The target is an SCP domain-containing protein from Haemonchus placei.

Target sequence: MYTNDLVWSDEWAKKALDWAKSPEYSENVDPDLVVAGRRLIDNASDKPVWKKILDVLEDQFDEAEAELESLPPGTVYGCSGYMGTRNTKDDYVTAVCLYEKQ

Starting nanobody, numbered sequentially along the chain: QVQLQESGGGLVQAGDSLRLSCAASGRANLLANMGWFRQAPGKEREFVAGIRLKSGSTHYADFVKGRFTISRDNVKNTVYLQMNSLKPEDTAVYYCAAGHSYKMPTGVDQFFYWGQGTQVTVSS

The two are predicted to dock like this:
Amino acid sequence: MYTNDLVWSDEWAKKALDWAKSPEYSENVDPDLVVAGRRLIDNASDKPVWKKILDVLEDQFDEAEAELESLPPGTVYGCSGYMGTRNTKDDYVTAVCLYEKQ
Amino acid sequence: QVQLQESGGGLVQAGDSLRLSCAASGRANLLANMGWFRQAPGKEREFVAGIRLKSGSTHYADFVKGRFTISRDNVKNTVYLQMNSLKPEDTAVYYCAAGHSYKMPTGVDQFFYWGQGTQVTVSS
């Protein structure tokens, strides 16, 4: 039940980026667990992009604790995020972690 | 790849009840949440009720005031909205929504999948 027993995968991080860009149409992704969030963030915010992405995920991780703790040791995963401009005032941030049991 | 299909809408009189259903298909087992929104003519789509699929925890908009109940059947990948004591102001298209967020979202932009909507009309 250690989060450190999960194994980061660059391959799954790339899949996570593709997923974050187009969640509805991600055809080549078959994870065992998805933890994701999406949020409008004010364009005027001077937070770095990585912090905006992390903020979206932190809320999800707290609520997903039971599911994450149930993953077997050696589960591979990757996380990423995508930010696009929705309009002149708001950014659109999607962030996701994808998990695959071994 | 999740598809959502609503059913159960119709025309009723004030005080009546209706039960809406939303069936999820495709990779529905990966969903973390489902919910209902509604949109009356000329108004923006607004949150009605949501449920976290794993825990069963529910959240309701203030205007619901105990009149509506969201529930789930994880075997059928279906959620329901039981609407009691309907009022003319409940008239709207009701949309099913779903996503992967474990923190229950209430904003339209926070949901990933949407149904086509089902009309509920409440006459006085």

All structures and binding effects described here are computed predictions rather than measurements.

## Design 1: D109→Q + F112→D

Both mutations lie in the binder's CDR3 loop. D109 touches target L40 and forms a salt bridge with R86, while F112 rests against target W19, P23, R38 and T94. The pair is predicted to destabilize the complex severely. No reliable pose emerges, and the loss of the salt bridge cannot be separated from that of the aromatic ring.

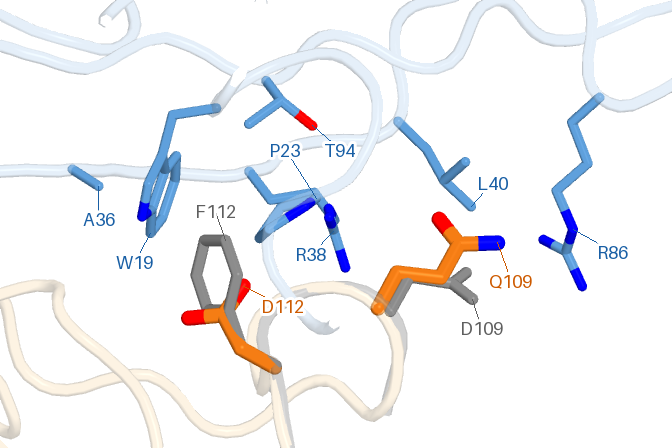
D109→Q + F112→D laid onto the starting pose, with old side chains gray, new ones orange, and target residues including W19, R38 and R86 blue. These views use one predicted model apiece and draw its polar contacts as dashes; the text follows the consensus of the predictions, so the two can differ.

## Design 2: R27→Y + F112→D

Here F112→D accompanies a mutation of CDR1 residue R27, which pairs with target D30 and hydrogen-bonds to the backbone of V29. The result is a much poorer predicted binder, with no dependable placement. Suspicion falls on the mutation shared with design 1.

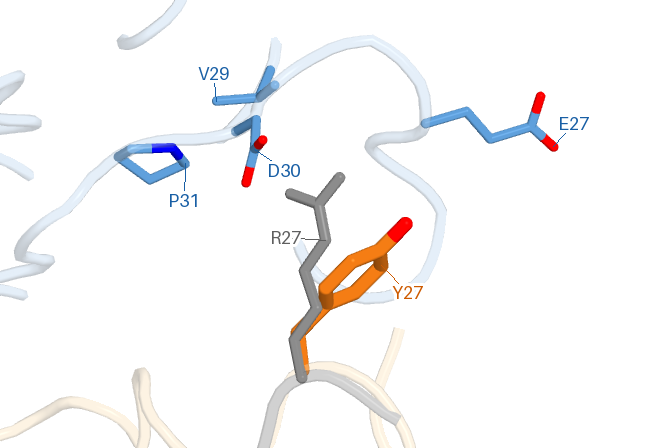
R27→Y laid onto the starting pose, near target V29 and D30.

## Design 3: K103→G

In CDR3, K103 forms a salt bridge with target D59, and its backbone bonds to Q60. Removing the side chain leaves predicted affinity about unchanged, and the baseline stands. Glycine only grazes target E63. The salt bridge apparently contributes little, as is common where water competes for the charges.

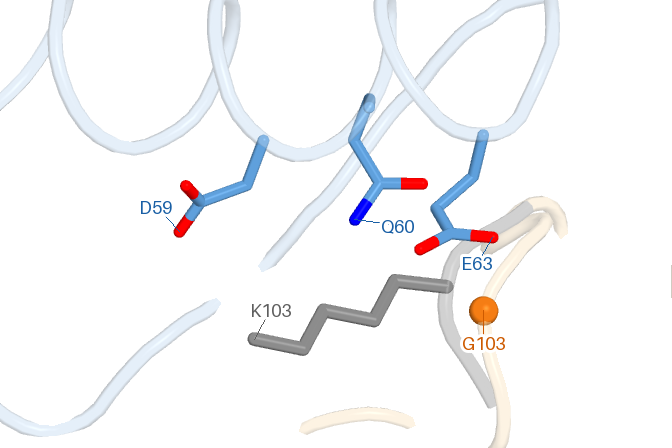
K103→G beside target D59, Q60 and E63.

## Design 4: F112→D

The binder's ring against target W19, P23, R38 and T94 is now the only thing replaced. The calculation strongly disfavors this mutation and finds no convincing pose. It is sufficient to account for designs 1 and 2, probably because a small, charged carboxylate cannot supply a broad nonpolar contact.

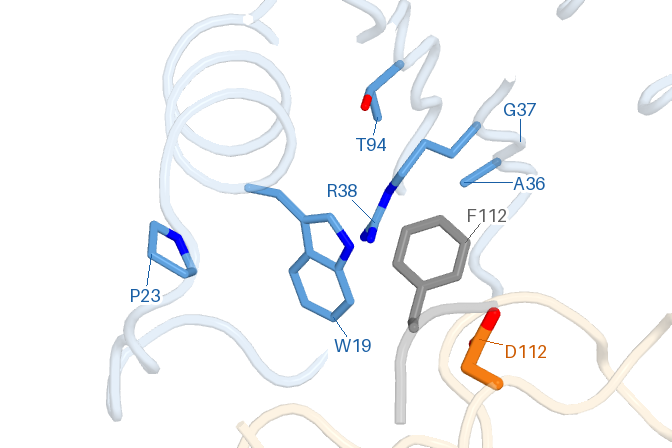
F112→D among target W19, P23, R38 and T94.

## Design 5: Q110→F

CDR3 residue Q110 makes only glancing contact with target R38. Phenylalanine is expected to reduce affinity. The binder's position becomes uncertain, so the contacts offer no explanation.

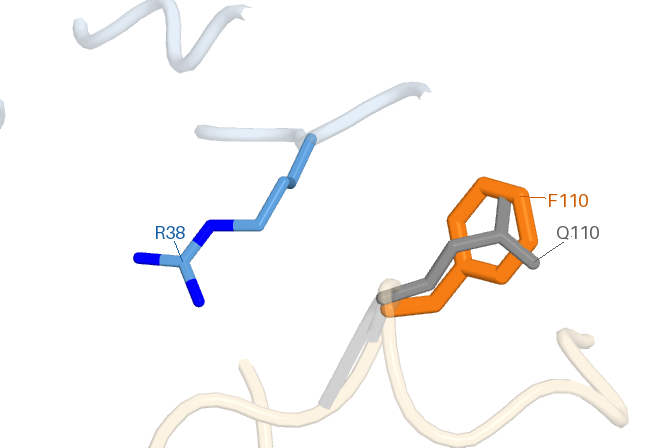
Q110→F beside target R38.

## Design 6: D109→G + F111→Y

Binder D109 contacts target L40 and R86, and nearby F111 brushes target R38. Together the mutations are predicted to stabilize the complex, and this design becomes the baseline.

The salt bridge disappears, but the G109 backbone hydrogen-bonds to target R38 and Y92, and the Y111 backbone to R38. Binder Q110 now lies against R38 and bonds to its backbone, while F112 exchanges target W19 and T94 for A36. Removing the aspartate may let the loop settle closer to the target strand, although neither mutation is tested alone.

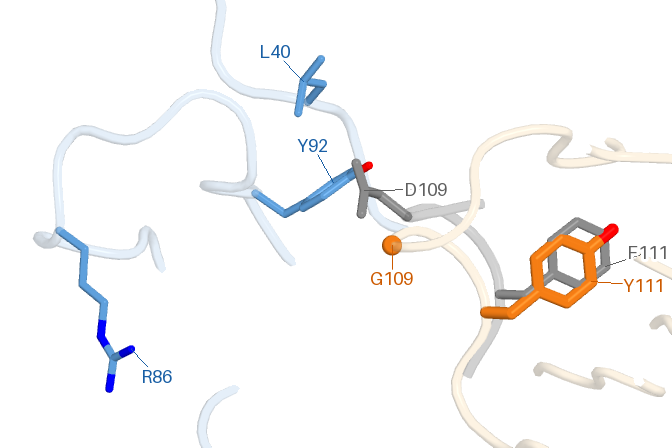
D109→G + F111→Y with target L40, R86 and Y92.

## Design 7: S101→M + G109→T

In CDR3, S101 hydrogen-bonds to the backbone of target A36, and G109 to target R38 and Y92. The calculation is essentially indifferent to this pair, which is not kept. M101 meets target G37 and Q60, and T109 retains the backbone bond to R38, suggesting that glycine is not essential. The new packing may offset the lost hydrogen bonds.

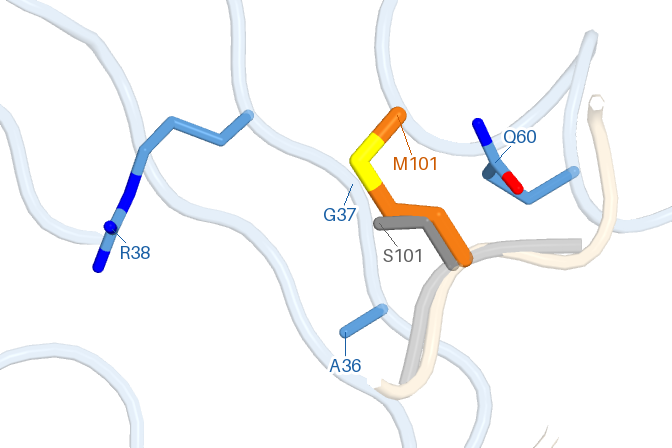
S101→M near target A36, G37 and Q60.

## Design 8: F112→I

In the baseline, binder F112 lies against target A36 and R38. Isoleucine is expected to reduce affinity sharply, and no trustworthy pose remains. Hydrophobicity alone seems insufficient, perhaps because a branched side chain cannot reproduce the flat face of a ring.

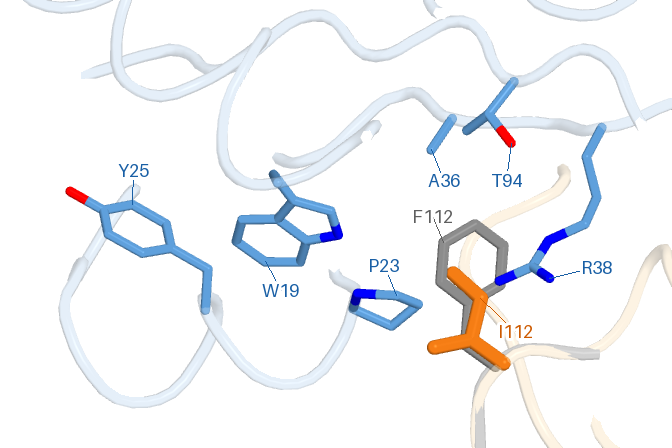
F112→I among target W19, P23, A36 and R38.

## Design 9: Y102→F

CDR3 residue Y102 spans target strand residue V35 and helix residues E63, A64 and E67, with a backbone bond to Q60. Deleting its hydroxyl gives a far poorer predicted binder. Phenylalanine keeps those contacts, yet binder H100 and F112 lose interactions with target A36, and Y111 loses its bond to R38. The hydroxyl may help seat the loop, but the local contacts do not show how.

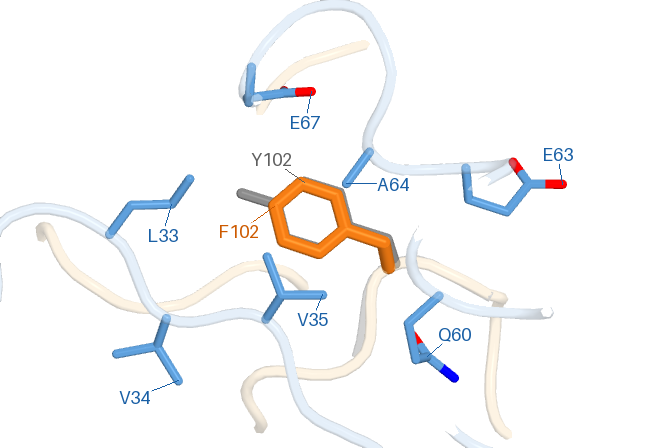
Y102→F with target V35, E63, A64 and E67.

## Design 10: R52→N

In CDR2, R52 forms a salt bridge with target E63 and bonds to its backbone. Asparagine is favored by the calculation and joins D109→G + F111→Y in the baseline. N52 has no persistent contact with the target, and binder R27 also loses its salt bridge to D30. These losses do not explain the gain. Possibly, desolvating and immobilizing the long arginine costs more than its bonds return.

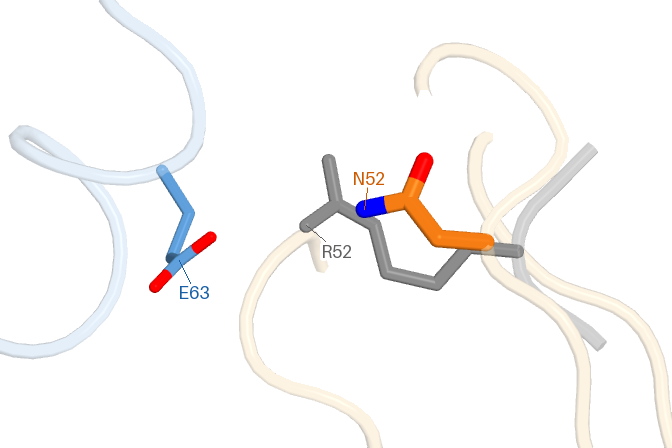
R52→N near target E63.

## Design 11: Y102→N

A short amide replaces the binder ring that contacts target V35, E63, A64 and E67. The mutation is predicted to destabilize the complex greatly. N102 engages only E63, and binder H100 and S101 lose their backbone pairing with target A36. New polar contacts, including a salt bridge from binder K54 to E67, apparently cannot replace a tyrosine that bridges strand and helix.

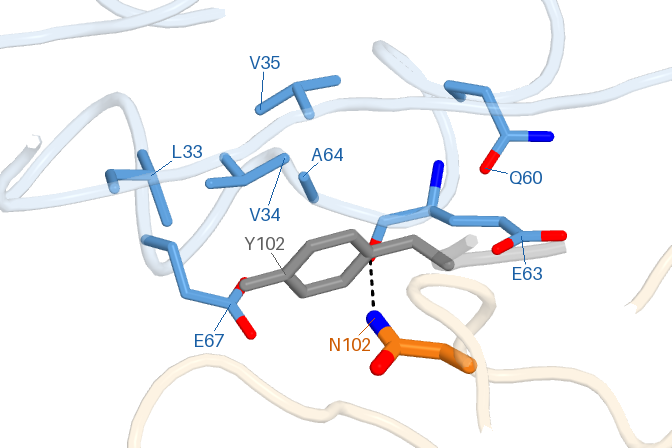
Y102→N with target V35, E63, A64 and E67.

## Design 12: S101→L + Y102→N

The same tyrosine replacement is combined with a mutation of binder S101, the backbone partner of target A36. This pair is heavily disfavored by the calculation and yields no credible pose. Leucine does not rescue Y102→N, and its own effect is unresolved.

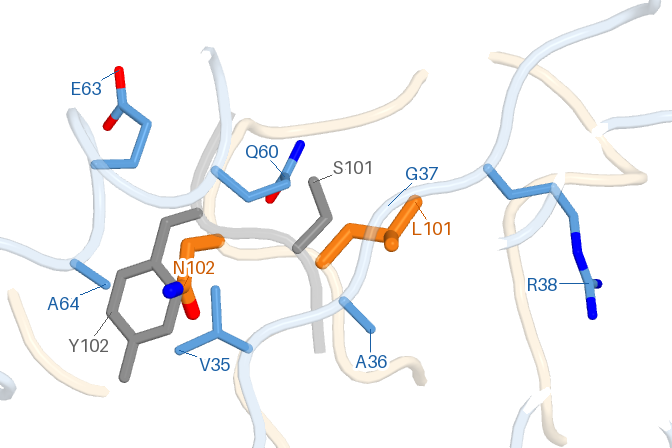
S101→L + Y102→N near target V35, A36 and E63.

## Design 13: F112→T

Binder F112 now contacts target P23, A36, R38 and T94. Threonine makes a poorer predicted binder. It reaches only P23, and binder H100 and S101 each lose a contact with A36. As with aspartate and isoleucine, the likely deficit is the broad surface of the ring.

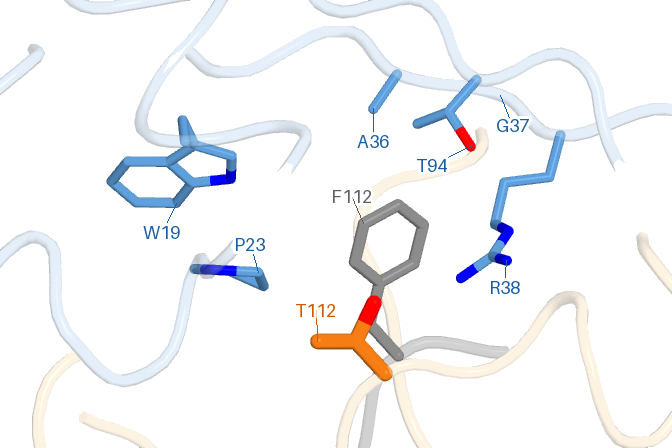
F112→T among target P23, A36, R38 and T94.

## Design 14: Q110→F

In the current baseline, binder Q110 rests against target R38 and hydrogen-bonds to its backbone. Phenylalanine is expected to reduce affinity greatly. The ring only skims R38 and has no hydrogen-bonding group. The penalty may exceed that in design 5 because glutamine now has more to lose.

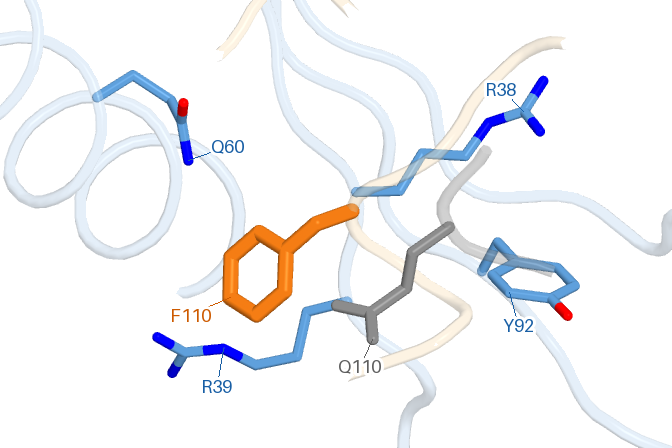
Q110→F near target R38, R39, Q60 and Y92.

## Design 15: L30→G + S101→N

CDR1 residue L30 covers target P31, D32 and V34, while binder S101 pairs with A36. The calculation strongly disfavors the combination. G30 scarcely reaches V34, and N101 shifts to target G37 and the R38 backbone. Binder H100 loses its bond to A36, and Y102 its contact with V35. Lost leucine packing, a displaced CDR3 or both could be responsible.

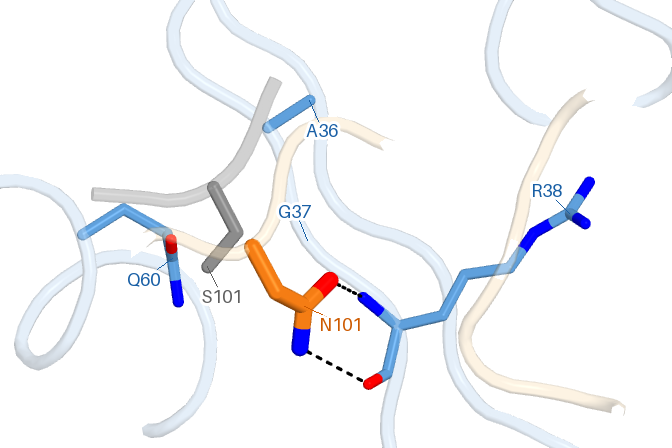
S101→N near target A36, G37 and R38.

## Design 16: L30→Y + Y113→R

Binder L30 sits on target P31, D32 and V34, and CDR3 residue Y113 lightly touches target W19. The double mutant is a much poorer predicted binder, without a well-defined pose. Crowding at position 30 and added charge at 113 are both plausible causes.

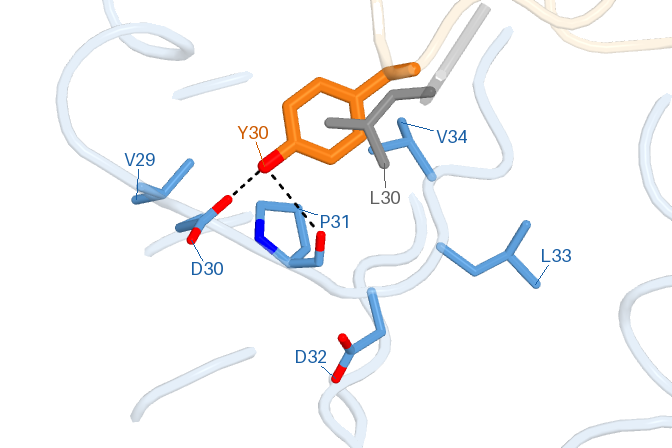
L30→Y near target P31, D32 and V34.

## The resulting binder

Design 10, carrying R52→N + D109→G + F111→Y, is the best overall. It is a far better predicted binder than the starting nanobody, with moderate confidence in its modelled interface.

Final sequence: QVQLQESGGGLVQAGDSLRLSCAASGRANLLANMGWFRQAPGKEREFVAGINLKSGSTHYADFVKGRFTISRDNVKNTVYLQMNSLKPEDTAVYYCAAGHSYKMPTGVGQYFYWGQGTQVTVSS

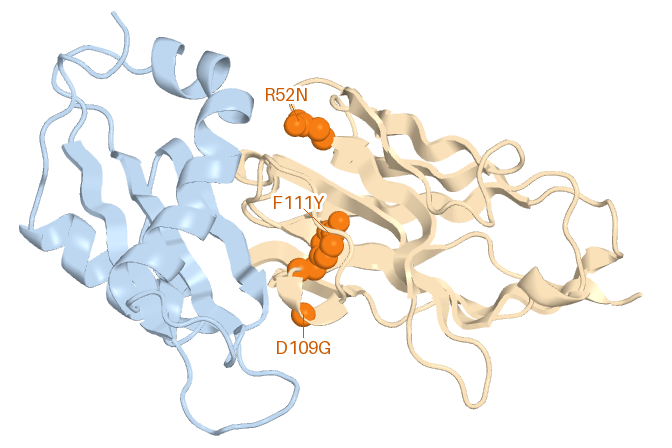
The final complex, with the target pale blue, the binder pale orange and the mutated side chains as orange spheres.

The predictions favor a CDR3 that hydrogen-bonds along the target strand, with the binder backbone at H100 and S101 meeting A36, and G109 and Q110 meeting R38. Two aromatic binder residues support this arrangement: tyrosine at 102, hydroxyl included, between target V35 and the helix bearing E63, and phenylalanine at 112 against target P23, A36, R38 and T94. Leucine at binder position 30 and a small, uncharged residue at 109 also appear suitable, though both are tested only in combinations.

Salt bridges seem less important, since the binder's K103 is dispensable and asparagine is preferred to arginine at 52. The calculations argue against replacing the ring at 112 with a charged or branched side chain, putting phenylalanine at 110, or trimming the tyrosine at 102.